Biochemist: Which surface of the target does this antibody Fv cover? The target is the ribonuclease VapC from the Rhizobium/Agrobacterium group.

Target sequence: MFLDTSAIIEYFLEGPEYERISAALATGSQFFVSPTVVFEATTVLAGKRRIEVDDATKLVLDFLTELNAEILPATRDTALAALDAFSRYGKGRHPARLNFGDCFSYAGAKASGAALLYVGEDFRRTDLA

Starting Fv: VH: QVQLQESGAEVMKPGASVKISCKATGYSSRNRKIEWVKQRPGHGLEWIGEIDLQSGSAYYNEKFKGKATFTADTSSNTAYMQLSSLTSEDSAVYYCARDHLLQSYWGQGTTLTVSS VL: DIELTQSPATLSVTPGDSVSLSCRASQSIRISLHWYQQKSHESPRLLIKYTIFKASGIPSRFSGSGSGTDFTLSINSVETEDFGMYFCQQSYSRTPTFGGGTKLEIK

Predicted complex (target, then binder):
Amino acid sequence: MFLDTSAIIEYFLEGPEYERISAALATGSQFFVSPTVVFEATTVLAGKRRIEVDDATKLVLDFLTELNAEILPATRDTALAALDAFSRYGKGRHPARLNFGDCFSYAGAKASGAALLYVGEDFRRTDLA
Amino acid sequence: QVQLQESGAEVMKPGASVKISCKATGYSSRNRKIEWVKQRPGHGLEWIGEIDLQSGSAYYNEKFKGKATFTADTSSNTAYMQLSSLTSEDSAVYYCARDHLLQSYWGQGTTLTVSS
Amino acid sequence: DIELTQSPATLSVTPGDSVSLSCRASQSIRISLHWYQQKSHESPRLLIKYTIFKASGIPSRFSGSGSGTDFTLSINSVETEDFGMYFCQQSYSRTPTFGGGTKLEIK
Repeated sequence: MFLDTSAIIEYFLEGPEYERISAALATGSQFFVSPTVVFEATTVLAGKRRIEVDDATKLVLDFLTELNAEILPATRDTALAALDAFSRYGKGRHPARLNFGDCFSYAGAKASGAALLYVGEDFRRTDLA
Repeated sequence: QVQLQESGAEVMKPGASVKISCKATGYSSRNRKIEWVKQRPGHGLEWIGEIDLQSGSAYYNEKFKGKATFTADTSSNTAYMQLSSLTSEDSAVYYCARDHLLQSYWGQGTTLTVSS
Repeated sequence: DIELTQSPATLSVTPGDSVSLSCRASQSIRISLHWYQQKSHESPRLLIKYTIFKASGIPSRFSGSGSGTDFTLSINSVETEDFGMYFCQQSYSRTPTFGGGTKLEIK
């Protein structure tokens, strides 16, 4: 299961889909993220909770360690897959309106062969829905 | 759901040893550390240490080195804590606990009474 | 070891009152401060982890704040099920320690 930033933030901030996300994290057995997810989750959490970036970094990394999540490397192929995602589903090109982070989460889910765990509307209009 | 089930209450004589078990059950928990906590009336909560159920690696509060010894049985997901050379100061409720993400799971507690 | 000092030792209130419980650390523990509730003859229950993050199923009337050395657990409009002991715990050092507790009791 590839974790999009939106799923991680939903879990920490107890958003409307918290129960669905919490259940998925409890029953899943193989978790993946990308470096873009680590960065975005950390910066969003730090901003929304007004905590230092170093503290938010520790929280996010500890969370991933407890899940035994693999942080997938960002490579040339990752960049090309994210650009393909943007061409197909990108903001200004498709109703899904995938942004920078979304395209890399899409690429990571495709590269790992994993289902995407997310919240919100963006991925619902893709073939990863 | 993660659950921690401890062994039953114990009444022991001074100088004896006792072994308390903590069996972890539940779906898909990947966190393998079990922590042990002592609670005496009037003395609050004291962290004893932790053990990794897979590797058997243990870390102890310096205060409990020589008193507590942790072991683990990976095949049954069970942690053990042995308390040696028991004194009345060891009479307490002993909890096992597991942290997982933003949750904490606790056993029901094992009451140890050391009577002379 | 890092000492945690909780105050007050006892807090007597009427249901519906709002209260604040204090935990002070002997040195900075950044945000590595956790709050537990323990009712008579029960195991501790995690309320808040890392100063501000509520555990699953914890009512919205519970909140945490602080950083560094001074931390607060707030209960907005105390309910009858909230009476019991409250402990803070730090995990900043490799050896976690607990505060002495605050008893929340009915007035």

Structural biologist: It covers a mostly helical face, where target Tyr11, Phe12, Leu59 and Phe63 form a hydrophobic patch bordered by charged Glu14, Arg49, Asp55 and Glu66. All structures and outcomes here are computed, with nothing measured. Binder residues carry HC or LC for heavy or light chain, and unprefixed residues belong to the target. Numbering runs sequentially along each chain.

Biochemist: Is LC p.Ile52Val, in CDR-L2, likely to strengthen binding?

Structural biologist: Yes, it is predicted to, and this variant becomes the parent sequence for further edits. Valine keeps isoleucine's packing against Arg49 and adds a backbone hydrogen bond to it. Nearby, LC Phe53 trades Leu45 for Ile51, LC Ser56 hydrogen-bonds to Tyr18, and LC Gly57 gains a backbone bond to Glu14. The smaller side chain may let the whole loop settle better.

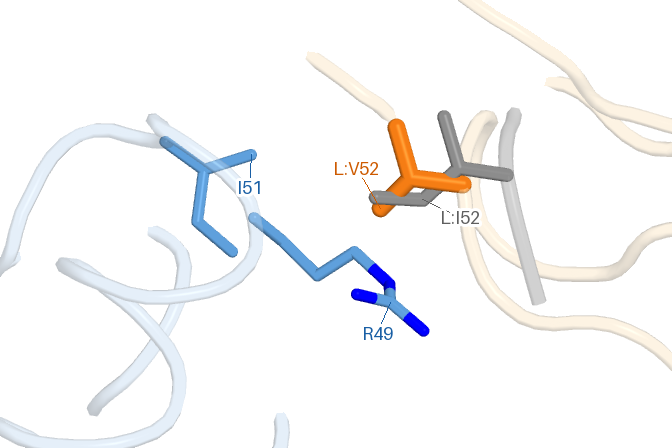
LC p.Ile52Val beside Arg49 and Ile51, with the old side chain gray, the new one orange and target residues blue. Only one of the repeated predictions is pictured each time, with dashes for its possible hydrogen bonds; the text follows the consensus of the predictions, so the two can differ.

Biochemist: If HC p.Leu101Phe/HC p.Gln103Leu/LC p.Ser56Glu were the only differences from the parent sequence, would binding remain the same?

Structural biologist: No, predicted binding drops sharply. In the parent sequence, HC Leu101 of CDR-H3 lies against Tyr11, Phe63, Glu66 and Leu67, while HC Gln103 and LC Ser56 both hydrogen-bond to Tyr18. The variant cannot be placed reliably on the target, so its contacts are unknown, and no single edit can be blamed.

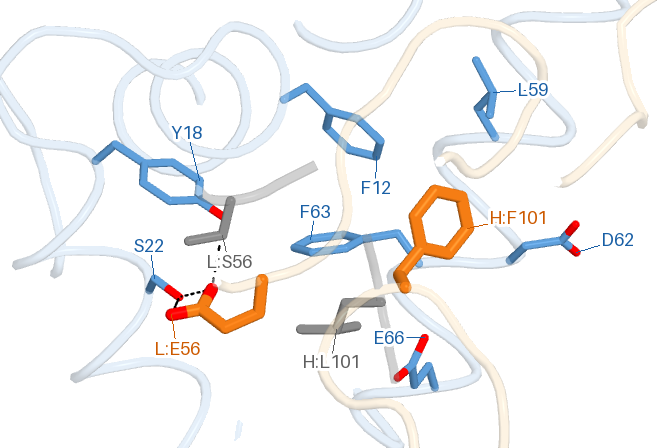
HC p.Leu101Phe/LC p.Ser56Glu, with target residues including Phe12, Tyr18, Phe63 and Glu66.

Biochemist: Would LC p.Val52Trp make the binder better?

Structural biologist: Probably not; it looks far worse in the prediction. Tryptophan reaches both Arg49 and Ile51 but gives up the backbone bond to Arg49. LC Phe53 loses Ile51, and CDR-H3 loses hydrogen bonds to Glu66 and Tyr18. With valine ahead of isoleucine and tryptophan far behind valine, this position seems to have little room.

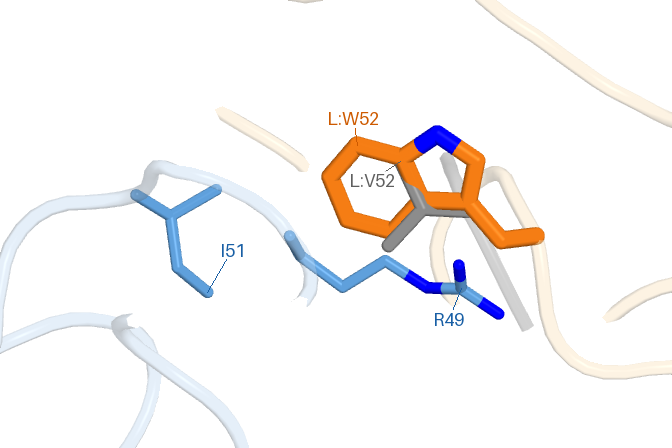
LC p.Val52Trp beside target Arg49 and Ile51.

Biochemist: Comment on whether HC p.Leu101Ile favours or disfavours binding.

Structural biologist: It is predicted to do neither, so leucine stays. Isoleucine keeps Phe63 but exchanges Tyr11, Glu66 and Leu67 for Phe12 and Asp62, and neighbouring HC Leu102 loses its backbone bond to Tyr11. One arrangement on the hydrophobic patch appears about as good as the other here.

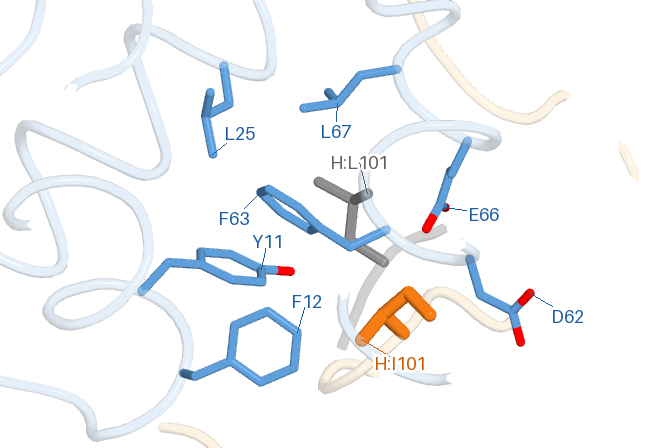
HC p.Leu101Ile among target residues including Tyr11, Phe12, Asp62 and Phe63.

Biochemist: Compared with the parent sequence, does HC p.Leu101Glu/LC p.Tyr50Asp/LC p.Ser56His have improved binding?

Structural biologist: No, modelled binding declines. HC Glu101 still touches Tyr11 and Phe63 and hydrogen-bonds to Tyr11, but brings a negative charge close to Glu66. LC Asp50 stays against Leu59, and LC His56 touches Tyr18 without serine's hydrogen bond. Charge repulsion may contribute, though these edits are not separated here.

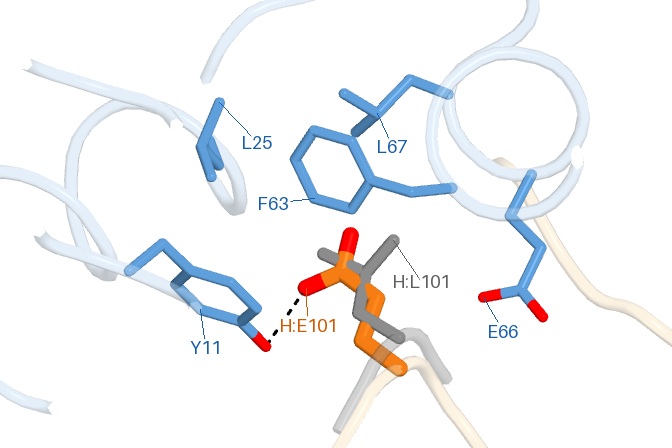
HC p.Leu101Glu with target Tyr11, Leu25, Phe63, Glu66 and Leu67.

Biochemist: Is LC p.Ile31Trp, in CDR-L1, likely to strengthen binding?

Structural biologist: No, it is expected to weaken it greatly. Isoleucine fits against Ile51, Asp55 and Leu59. With tryptophan, no trustworthy binding arrangement emerges. The large ring may not fit that space, but there are no new contacts to confirm this.

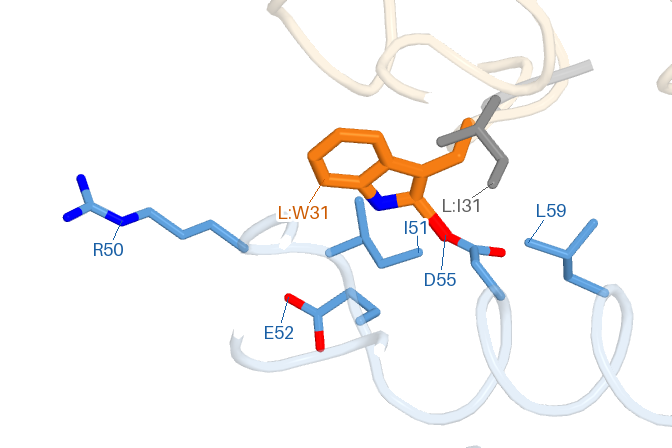
LC p.Ile31Trp near target residues including Ile51, Asp55 and Leu59.

Biochemist: If HC p.Gln103Glu were the only difference, would binding remain the same?

Structural biologist: Yes, predicted binding stays about the same, and the parent sequence is unchanged. Glutamate has nearly the shape of glutamine and also hydrogen-bonds to Tyr18. Either can accept a bond from a tyrosine hydroxyl, which may be why the added charge matters little.

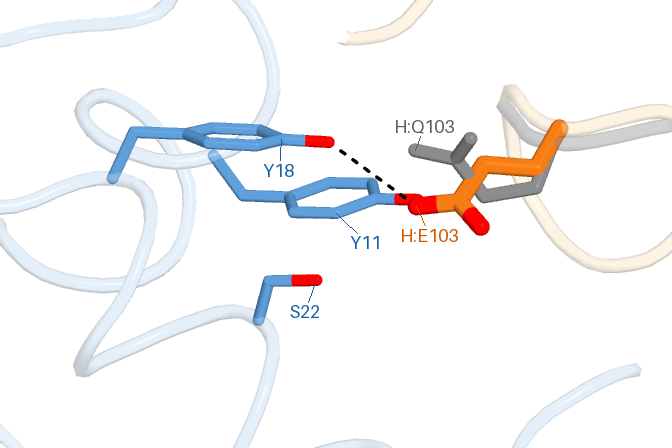
HC p.Gln103Glu with target Tyr11, Tyr18 and Ser22.

Biochemist: Would LC p.Phe53Leu make the binder better?

Structural biologist: Probably not; the prediction is worse. This CDR-L2 phenylalanine spans Phe12, Leu13, Arg49, Ile51 and Leu59, whereas leucine reaches only Phe12. The bond from HC Gln103 to Tyr18 also disappears. Hydrophobic character alone seems insufficient without the ring's breadth.

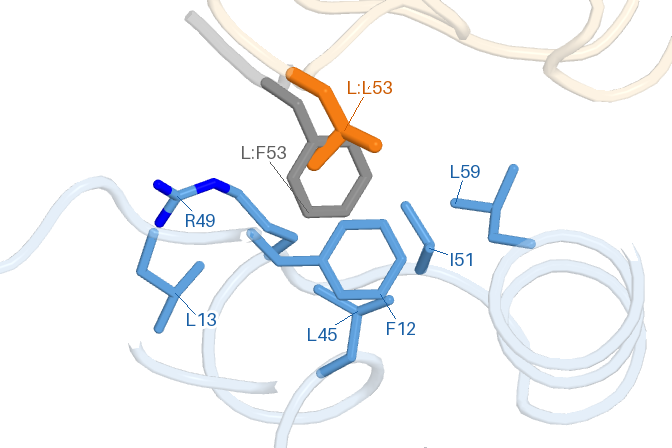
LC p.Phe53Leu among target residues including Phe12, Leu13, Arg49, Ile51 and Leu59.

Biochemist: Does HC p.Leu101Tyr/HC p.Leu102Met/LC p.Ser56Asn favour or disfavour binding?

Structural biologist: It disfavours binding in the model. HC Tyr101 lies against Phe12, Asp62, Phe63 and Glu66, and hydrogen-bonds to the backbone of Asp62 and Phe63. However, HC Met102 keeps Phe12 while losing Tyr11, LC Asn56 touches Glu14 and Tyr18 without the old hydrogen bond, and LC Lys54 loses its salt bridge to Glu14. The new bonds apparently fail to cover those losses, though the responsible edit is unclear.

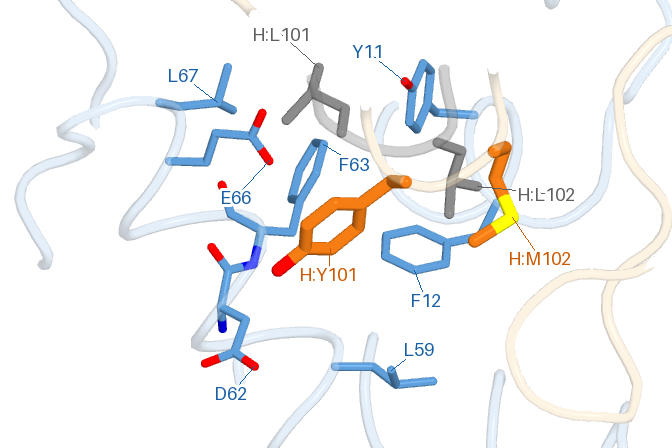
HC p.Leu101Tyr/HC p.Leu102Met with target residues including Tyr11, Phe12, Asp62 and Phe63.

Biochemist: Against the parent sequence, does HC p.Tyr27Arg/HC p.His100Thr/HC p.Gln103Glu have improved binding?

Structural biologist: Yes, predicted binding improves, and all three edits enter the parent sequence. In CDR-H1, HC Arg27 grazes target Thr27, where tyrosine has no stable contact. HC Thr100, like histidine, only brushes Glu66, and HC Glu103 keeps the Tyr18 bond. HC Leu101 gains Phe12 while losing packing against Tyr11, Glu66 and Leu67. These contacts do not readily explain the gain. HC p.Gln103Glu alone looks neutral, which points to the other edits or the combination.

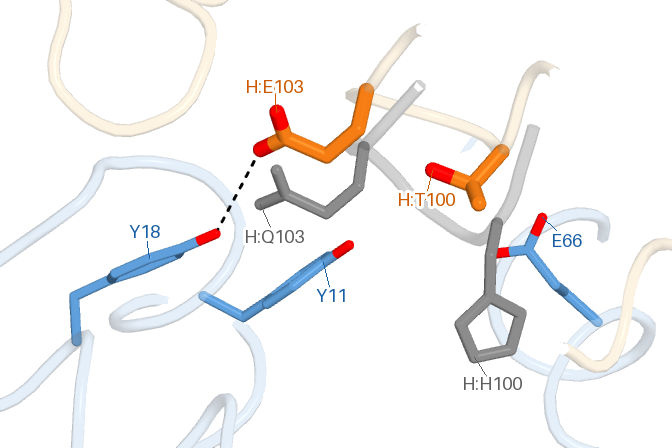
HC p.Gln103Glu/HC p.His100Thr with target Tyr11, Tyr18 and Glu66.

Biochemist: Is LC p.Tyr50Asp by itself likely to strengthen binding?

Structural biologist: No, the prediction is weaker binding. Both residues at this CDR-L2 position touch Leu59, but a small carboxylate is presumably a poorer partner for leucine than an aromatic ring. LC Phe53 also loses Leu13, while HC Leu101 shifts from Phe12 back to Tyr11 and Glu66.

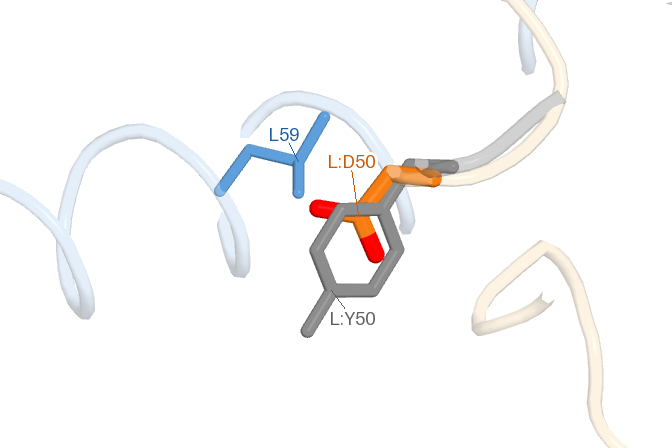
LC p.Tyr50Asp beside target Leu59.

Biochemist: If HC p.Leu101Asp were the only difference, would binding remain the same?

Structural biologist: No, computed binding falls steeply. Leucine rests on Phe12 and Phe63. Aspartate keeps Phe63 and the backbone bond to Glu66, and hydrogen-bonds to Tyr11, but its charge sits close to Glu66. HC Leu102 loses Tyr11, and LC Val52 loses its bond to Arg49. As with glutamate, an acid probably pays both for repulsion and for leaving water to enter a hydrophobic patch.

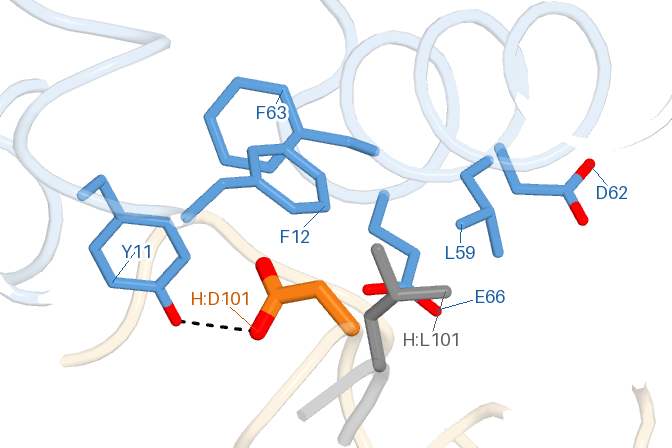
HC p.Leu101Asp with target residues including Tyr11, Phe12, Phe63 and Glu66.

Biochemist: Would HC p.Leu102Lys make the binder better?

Structural biologist: Probably not; it is predicted to be much worse. Lysine retains leucine's contacts with Tyr11 and Phe12, adding a salt bridge to Glu14 and a hydrogen bond to the Phe12 backbone. Yet HC Leu101 loses Phe63, LC Phe53 loses Leu13, and LC Val52 loses its Arg49 bond. Accommodating a charge here may cost more than the salt bridge returns.

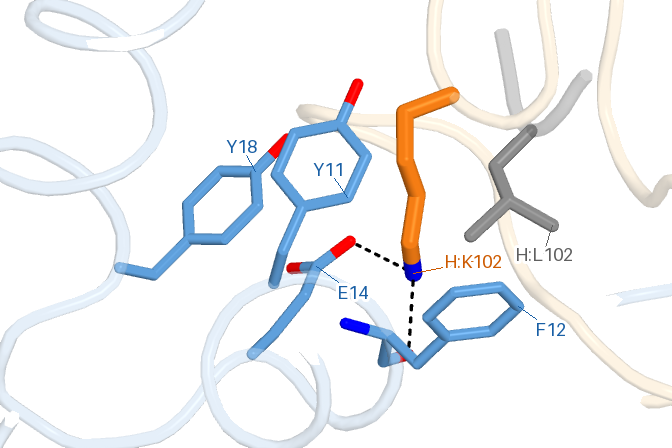
HC p.Leu102Lys with target Tyr11, Phe12, Glu14 and Tyr18.

Biochemist: Comment on whether HC p.Leu101Pro favours or disfavours binding.

Structural biologist: It strongly disfavours predicted binding. Proline touches Phe63 and Glu66 but loses Phe12 and the backbone bond to Glu66, although LC Lys54 regains its Glu14 salt bridge. Proline lacks a backbone amide hydrogen and restricts loop shape, and either could matter.

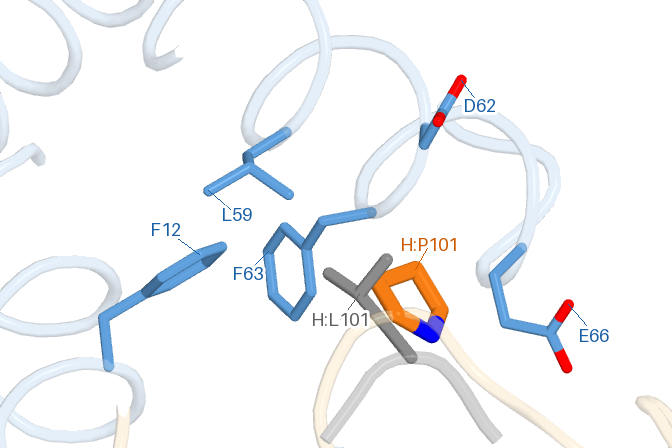
HC p.Leu101Pro with target residues including Phe12, Phe63 and Glu66.

Biochemist: Compared with the present parent sequence, does HC p.Leu101Ile improve binding?

Structural biologist: Yes, modelled binding improves, and isoleucine joins the parent sequence. It keeps leucine's packing against Phe12 and Phe63 and the backbone bond to Glu66. Elsewhere, HC Ser29 gains hydrogen bonds to the Ala26 backbone and LC Lys54 pairs with Glu14, while HC Arg30 loses its bond to Gly28. The benefit may therefore be indirect. The same edit looks neutral in the earlier parent sequence, so its value seems to depend on the intervening HC edits.

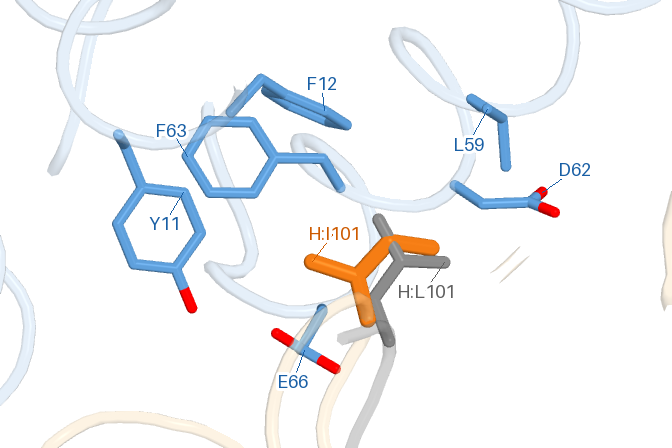
HC p.Leu101Ile with target residues including Tyr11, Phe12, Phe63 and Glu66.

Biochemist: Is HC p.Ser29Ile/HC p.Arg30Trp/LC p.Tyr50Gly likely to strengthen binding?

Structural biologist: No, a large weakening is predicted. In CDR-H1, HC Ile29 touches Leu67 but forfeits serine's hydrogen bonds to the backbone of Leu25, Ala26 and Gly28. HC Trp30 stays against Glu66 and Leu67 without arginine's bond to Tyr11, and LC Gly50 no longer holds Leu59. LC Ile31 loses Leu59 too, and HC Ile101 loses its Glu66 bond. A new salt bridge from HC Arg98 to Glu66 apparently cannot compensate, and each edit's share is unknown.

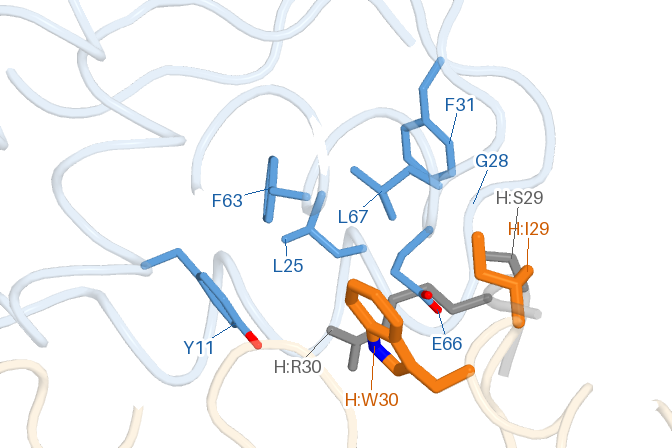
HC p.Ser29Ile/HC p.Arg30Trp with target residues including Tyr11, Leu25, Gly28 and Leu67.

Biochemist: Which design comes out best overall?

Structural biologist: The one carrying HC p.Tyr27Arg/HC p.His100Thr/HC p.Leu101Ile/HC p.Gln103Glu/LC p.Ile52Val. It is predicted to bind far better than the starting Fv, with a confidently modelled interface.

Final Fv: VH: QVQLQESGAEVMKPGASVKISCKATGRSSRNRKIEWVKQRPGHGLEWIGEIDLQSGSAYYNEKFKGKATFTADTSSNTAYMQLSSLTSEDSAVYYCARDTILESYWGQGTTLTVSS VL: DIELTQSPATLSVTPGDSVSLSCRASQSIRISLHWYQQKSHESPRLLIKYTVFKASGIPSRFSGSGSGTDFTLSINSVETEDFGMYFCQQSYSRTPTFGGGTKLEIK

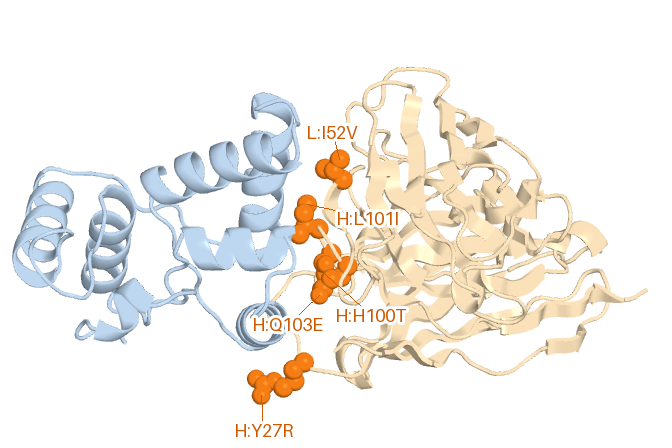
The whole final complex, with the target pale blue, the binder pale orange and side chains that differ from the start as orange spheres.

Biochemist: What does this target want from a binder?

Structural biologist: The predictions favour a closely fitted hydrophobic centre. In CDR-H3, that means aliphatic HC Ile101 and HC Leu102 over Tyr11, Phe12 and Phe63. Alongside, they favour a broad ring at LC Phe53, LC Tyr50 and LC Ile31 against Leu59, and compact LC Val52 beside Arg49.

Around that centre, the favoured design offers polar partners: HC Ser29 for the backbone near Ala26, HC Arg30 for Tyr11, glutamate or glutamine at HC position 103 for Tyr18, and positive LC Arg30 and LC Lys54 for Asp55 and Glu14. Most of these rest on modelled contacts rather than isolated edits.

The predictions argue against an acid or proline at HC position 101, lysine at HC position 102, aspartate at LC position 50, leucine at LC position 53, and tryptophan at LC positions 31 and 52. They favour preserving the hydrophobic fit over adding a hydrogen bond or salt bridge that disturbs it.